Q: What is the target, and how does the starting design sit on it?

The target, a DUF2283 domain-containing protein from Actinomycetes: MRTTFDAEVDAAYITLVPETESGRSVRNEVVDIAGGTVVLDFDQSGMLLGLEILGATKLLDGVFLAGAERIDR

The starting nanobody: QVQLQESGGGLVQPGGSLRLSCAASGRIPSVLFASWFRQAPGKEREFVAVAVLTTGRVFYADSVQGRFTVSRDDAKNTVYLQMNSLKPEDTAVYYCAISSTSFRRGGYDYWGQGTQVTVSA

Computed backbone of the complex, before any changes:
């Protein structure tokens, strides 16, 4: 499991499967909530592959984000 | 394949306003995200705003929050950037970009050619 954080965009990505599974995502579901937007990525069998999060500093605990891999630039 | 064309740039005095347009033509894919970026001479490309097209939610960079507004006209396949209270620091080439899958860095599939905005006295 891997979490990345892009501070330029205020975006995080939480991967729930091994990183080599490119091309598996075939569906996205968008959840709009106070503070941000969460995008759910699914494969064709309906397995949840990961979460894309806009508004990461509003939606995620600060200690959790501090442990994320920084990818801003 | 889709083509994006920005327009509406120009020269404006500090405190002025401009509205940029990003028109999509050709084979337009299903789009989830539309974004504006800008790049000043000698600087890296900077995020300006991202619109989540299924919900209408827009997220802005801190430097433009409260001054810039994104809107759209779905009948014309056009996204707008209304820029108010312009400052010399807003001088840049402005780009629009779209993505069908992700808003992550490197996830934008199509980019426009850019339009120049210059703010000077």
């Amino acid at each position: 499991m891997r979490t990345t954080f892009d501070a330029e965009v205020d975006a995080a990505y939480i991967t729930l499967v091994p990183e080599t599974e490119s091309g598996r995502s075939v569906r996205n579901e968008v959840v709009d909530i106070a503070g941000g937007t969460v995008v759910l990525d699914f494969d064709q069998s309906g397995m949840l592959l990961g979460l894309e999060i806009l508004g990461a500093t509003k939606l995620l605990d600060g200690v959790f984000l501090a442990g994320a891999e920084r990818i801003d630039r | 394949q889709v083509q994006l064309q920005e327009s509406g740039g120009g020269l404006v005095q500090p405190g002025g306003s401009l509205r940029l347009s990003c028109a999509a033509s050709g084979r337009i894919p299903s789009v989830l995200f539309a974004s504006w970026f800008r790049q000043a001479p000698g600087k890296e490309r900077e995020f300006v705003a991202v619109a989540v097209l299924t919900t209408g939610r827009v997220f802005y960079a801190d430097s433009v929050q409260g001054r810039f507004t994104v809107s759209r006209d779905d009948a014309k396949n056009t996204v707008y950037l209304q820029m108010n209270s312009l400052k010399p620091e807003d001088t840049a080439v402005y780009y629009c970009a779209i993505s069908s899958t992700s808003f992550r860095r490197g996830g934008y599939d199509y980019w426009g050619q850019g339009t120049q905005v210059t703010v000077s006295a």

A: Nothing here has been made or tested; structures and binding effects alike are predictions. Numbering is sequential along each chain, not by an antibody scheme.

The binder lies mainly against the target's strands. Its CDR1 residues L32 and F33 touch target N28 and V39, and framework F47 meets V9. CDR2 covers D32, G36, T37 and L54, while CDR3 reaches A11, Y13 and E52 through L54. Each variant is compared with the best design so far, the incumbent.

Q: Binder L32 rests against target N28. What does L32M do?

A: Computed binding is essentially unchanged, so leucine stays. Methionine, similarly sized and nonpolar, keeps the N28 contact. Binder R105 gains salt bridges to target D6 and E8, without evident benefit.

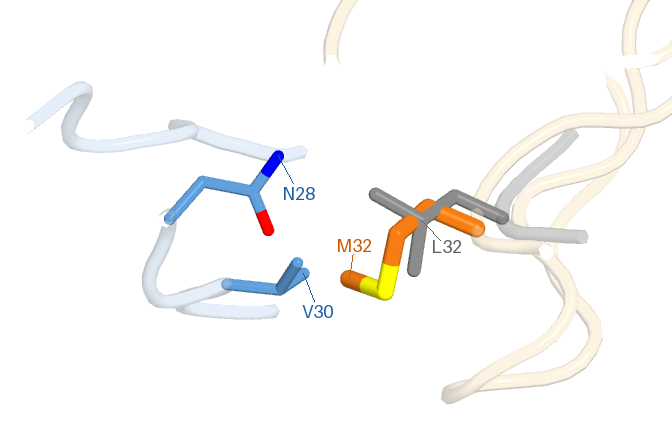
L32M beside target N28 and V30, with the old side chain gray, the new one orange and target residues blue. Here and below, any dashes link polar atoms that lie close in one sampled model; the discussion ignores those that don't recur across predictions.

Q: In CDR3, S102 hydrogen-bonds to target E52. What about S102T?

A: The modelled interface improves, making this the incumbent. Threonine preserves the bond, and its methyl group may steady the loop. Elsewhere, binder R57 gains a hydrogen bond to the target's A34 backbone, and R105 pairs with E8.

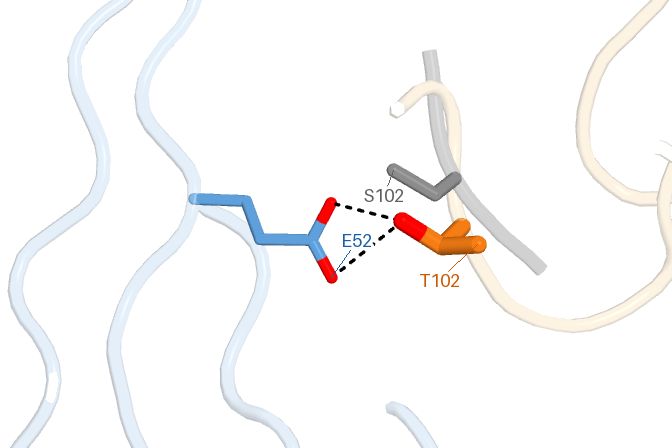
S102T with target E52.

Q: What if R105L replaces that CDR3 arginine, now salt-bridged to target E8?

A: Computed binding goes up, and the substitution is kept. Leucine settles against target Y13 and E52, suggesting that a nonpolar group suits the tyrosine ring. The pose also shifts: binder F33 reaches E52 and L54, and T102's backbone bonds to E52, while V50 and F103 leave L54 and R104 leaves Y13. The gain may reflect this whole rearrangement.

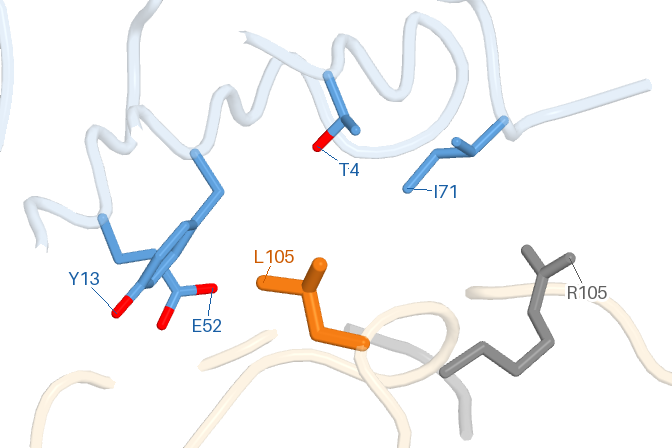
R105L with target T4, Y13, E52 and I71, the old binder overlaid on the new pose.

Q: Binder F33 now touches target E52 and L54, and L105 touches Y13 and E52. How do F33R and L105T fare together?

A: The variant is expected to be a much weaker binder and is dropped. It has no reliable placement on the target. Both substitutions remove nonpolar surface from the interface, but their effects cannot be separated.

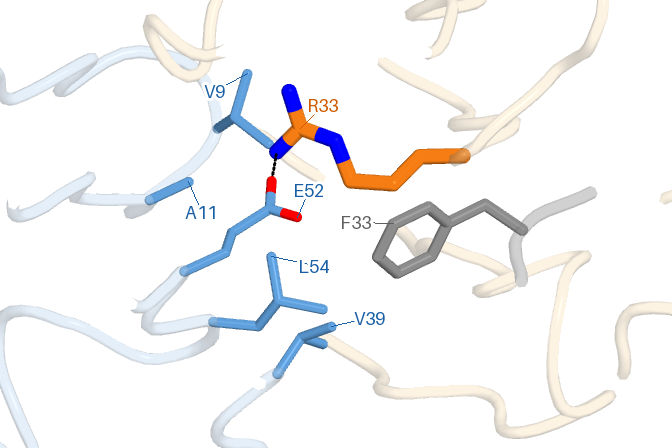
F33R with target V9, A11, V39, E52 and L54.

Q: And L32I with R104Q? In the incumbent, L32 contacts target N28 and V39. R104 forms salt bridges with D6 and E8, lies against I71 and D72, and bonds to I71's backbone.

A: The modelled interface deteriorates sharply, so neither is retained. In a shifted pose, isoleucine reaches only N28 and glutamine only Y13. Binder F103 gains contacts with E52 and L54, while T102 loses its backbone bond to E52. Removing a positive charge from an acidic patch is a plausible cause, though isoleucine's different shape could also matter.

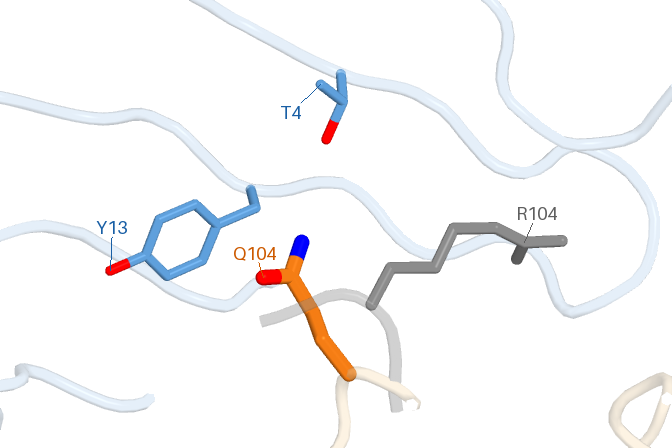
R104Q with target T4 and Y13, the old binder overlaid on the new pose.

Q: What does L32E do to the leucine lying against target N28 and V39?

A: It is predicted to destabilize the complex severely, and the incumbent stands. No dependable pose emerges. A carboxylate is probably unwelcome beside valines, with the target's acidic D41 and E52 nearby.

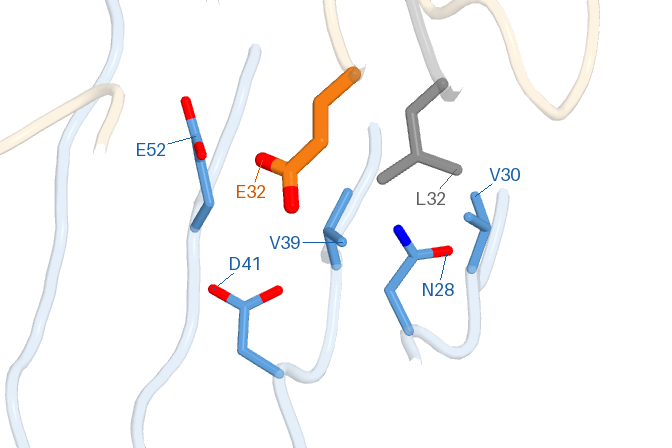
L32E with target N28, V30, V39, D41 and E52.

Q: V52, in CDR2, touches target T37. What happens when V52Y accompanies L105R, which replaces the leucine on Y13 and E52?

A: Computed binding falls steeply, and the pair is discarded. The binder's position becomes uncertain. Tyrosine may be too bulky here, and restoring arginine undoes an earlier gain, so either could contribute.

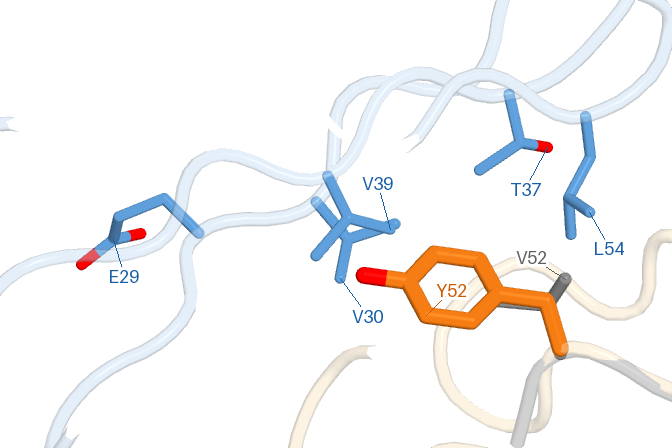
V52Y with target E29, V30, T37, V39 and L54, the variant overlaid on the earlier design's pose.

Q: Neither binder L53, in CDR2, nor S99, in CDR3, touches the target consistently. What comes of L53R with S99A?

A: This variant is predicted to bind far more weakly and is set aside. It lacks a convincing pose, which the contacts do not explain. One or both residues might support the shape of the loops.

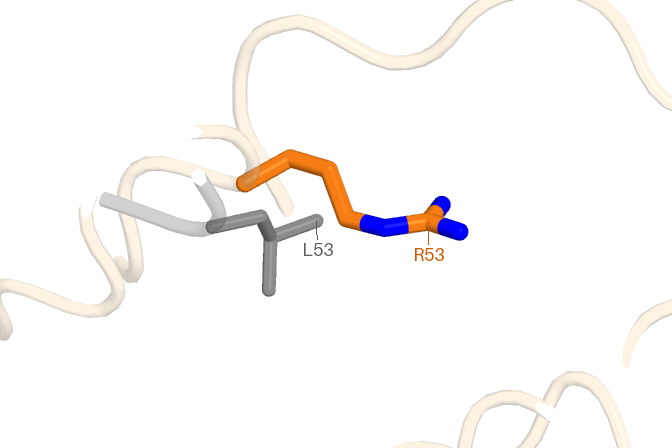
L53R, with no target residue close enough to draw.

Q: F59, in CDR2, covers target G36, T37 and L54. How does F59N compare?

A: The modelled interface deteriorates badly, so phenylalanine remains. Asparagine only grazes L54 and G55, and binder T102 loses a hydrogen bond to E52. A small amide probably cannot replace the ring's broad nonpolar face.

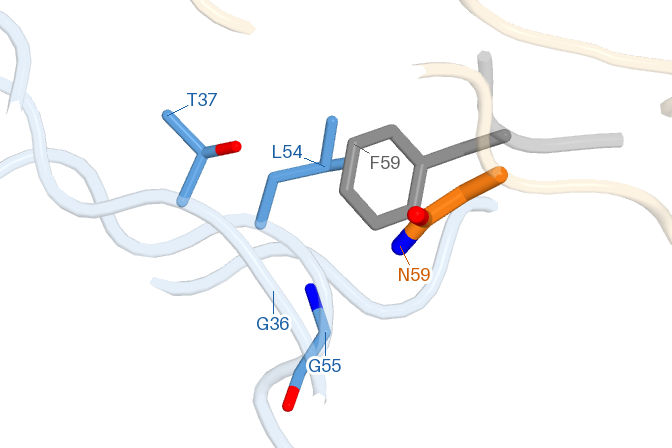
F59N with target G36, T37, L54 and G55.

Q: R57, also in CDR2, forms a salt bridge with target D32, leans on G36, and bonds to the backbone of I33, A34 and G36. What about R57K?

A: Computed binding goes down, and arginine stays. Lysine keeps the salt bridge and the bonds to I33 and G36, but loses the A34 bond and the packing against G36. Arginine's flat guanidinium, with more hydrogen-bond donors, seems to fit this turn better.

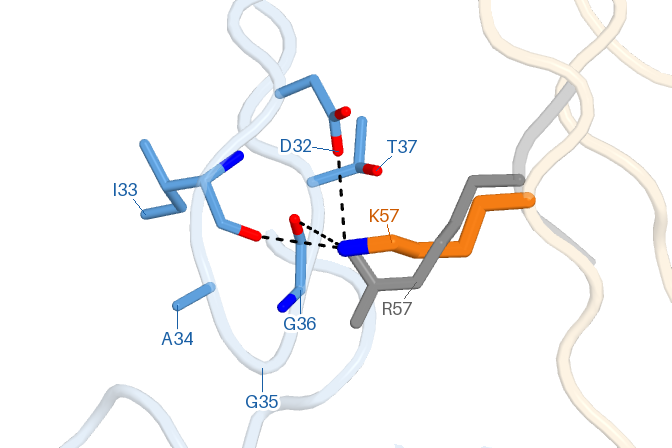
R57K with target D32, I33, A34, G35, G36 and T37.

Q: Suppose R57K at that turn comes with V52I, changing the valine on target T37?

A: A much weaker binder is expected, and the incumbent holds. No trustworthy pose is found. Since R57K alone costs less, isoleucine appears to add to the damage, perhaps through crowding, though it is never examined alone.

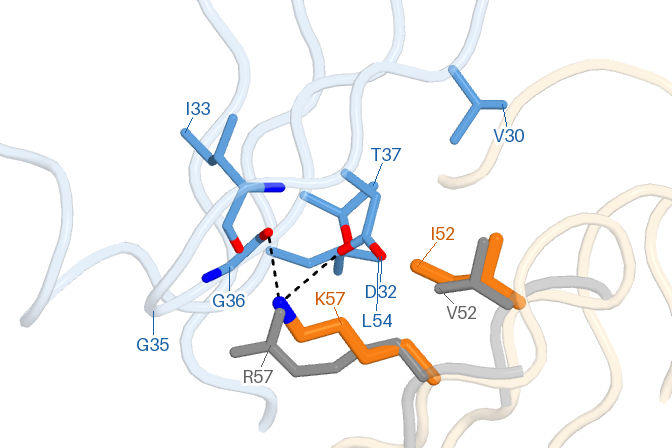
R57K and V52I with target V30, D32, I33, G35, G36, T37 and L54.

Q: T54, in CDR2, just brushes target V30. What does T54W do?

A: Computed binding drops heavily, so tryptophan is rejected. The complex has no well-defined arrangement. The large, rigid indole may not fit, or may distort the loop.

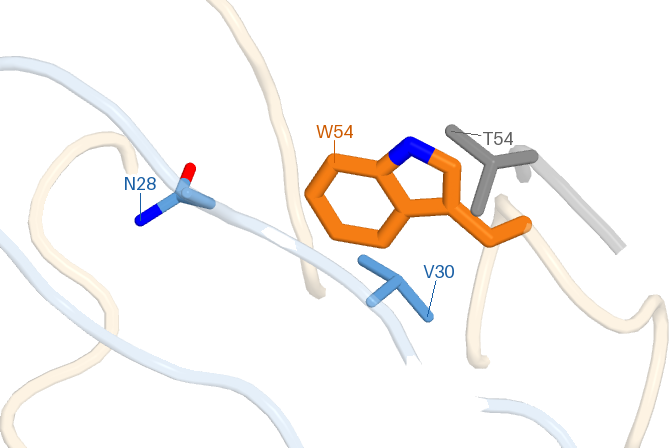
T54W with target N28 and V30.

Q: How about T54E at that same spot, together with T101H, where the CDR3 threonine only skims target E52?

A: The pair is predicted to stabilize the complex greatly and becomes the incumbent. Glutamate lies against V30, presumably using its methylene groups, and histidine hydrogen-bonds to E52. Binder T102 also gains contact with target V9 and A11. Both new side chains seem to bridge gaps left by threonine, but neither can be credited alone.

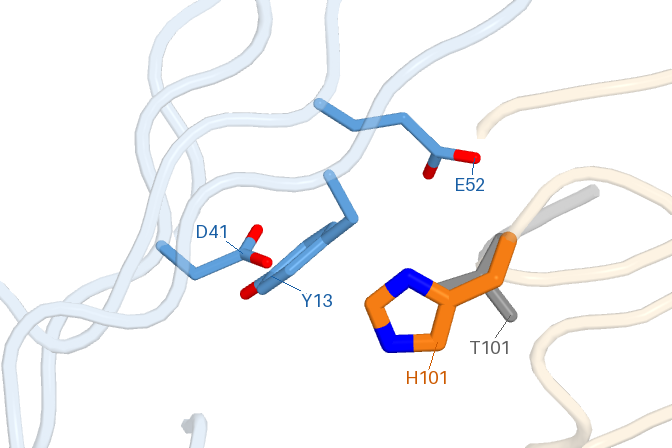
T101H with target Y13, D41 and E52.

Q: Binder R57 still engages target D32 and the backbone of I33, A34 and G36. What is the effect of R57E?

A: Far weaker binding is predicted, and the substitution is dropped. The binder cannot be placed with confidence. Glutamate would likely repel D32, and its carboxylate cannot donate hydrogen bonds to the turn.

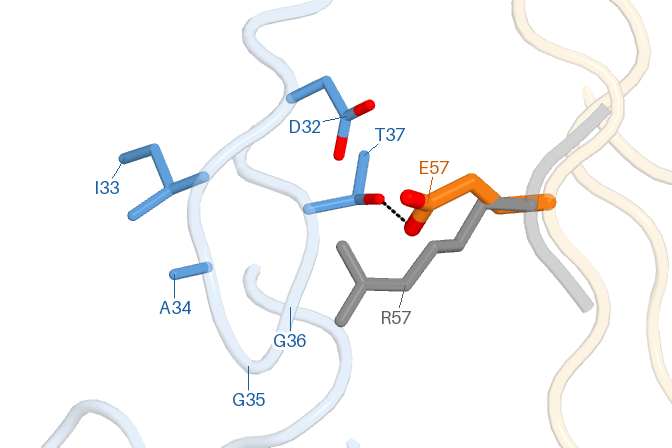
R57E with target D32, I33, A34, G35, G36 and T37.

Q: And L32S, where the incumbent's leucine contacts target N28?

A: It is predicted to destabilize the complex markedly, so leucine is retained. Serine hardly reaches N28. Binder F33 gains V39, but V52 loses T37, R57 its A34 bond, and T102 its V9 contact. Given methionine's tolerance and glutamate's cost, the position seems to need nonpolar bulk.

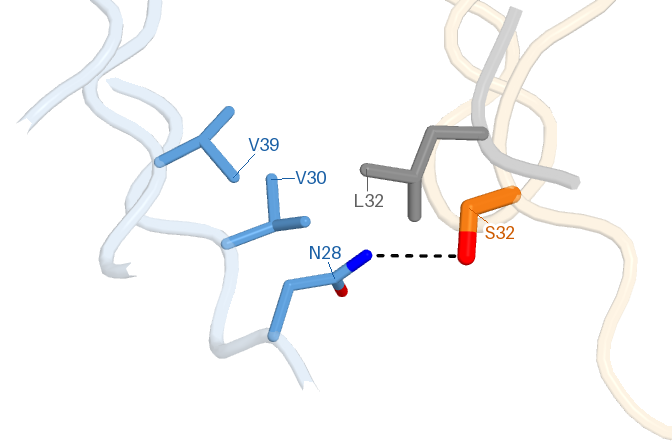
L32S with target N28, V30 and V39.

Q: What does R57L do to the arginine holding target D32 and the adjoining turn?

A: Computed binding goes down sharply, leaving the incumbent in place. No credible pose remains. Leucine offers neither charge nor side-chain hydrogen bonds, and the milder loss with lysine suggests that these matter here.

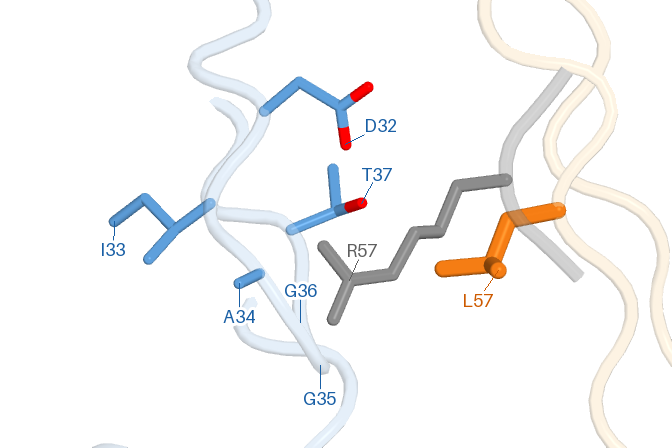
R57L with target D32, I33, A34, G35, G36 and T37.

Q: Which design is best overall?

A: The one carrying S102T, R105L, T54E and T101H. It is predicted to bind far more tightly than the start, with a confidently modelled interface.

Its sequence: QVQLQESGGGLVQPGGSLRLSCAASGRIPSVLFASWFRQAPGKEREFVAVAVLETGRVFYADSVQGRFTVSRDDAKNTVYLQMNSLKPEDTAVYYCAISSHTFRLGGYDYWGQGTQVTVSA

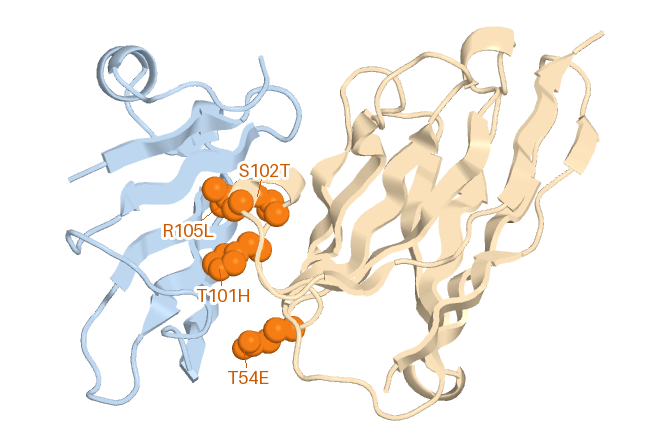
The final complex, with the target pale blue, the binder pale orange and side chains that differ from the start as orange spheres.

Q: What does this target want from a binder?

A: The predictions favor arginine at binder position 57, meeting target D32 and the following turn; lysine is only a partial replacement. Another arginine, at 104, complements D6 and E8, though its contribution is not isolated. Around target E52 they favor hydrogen-bond donors: threonine at 102, and histidine at 101, introduced together with the glutamate at 54 that meets V30.

Nonpolar side chains supply much of the rest: leucine or methionine at binder 32 against N28, phenylalanine at 59 over G36, T37 and L54, and leucine at 105 against Y13. Binder F33 on L54 and V52 on T37 also look worth keeping, although both change only in paired variants.

The predictions disfavor acidic residues at binder 32 and 57, leucine at 57, small polar residues at 32 and 59, tryptophan at 54, and possibly extra bulk at 52. Even positions without steady target contact, such as 53 and 99, cannot be assumed free to change.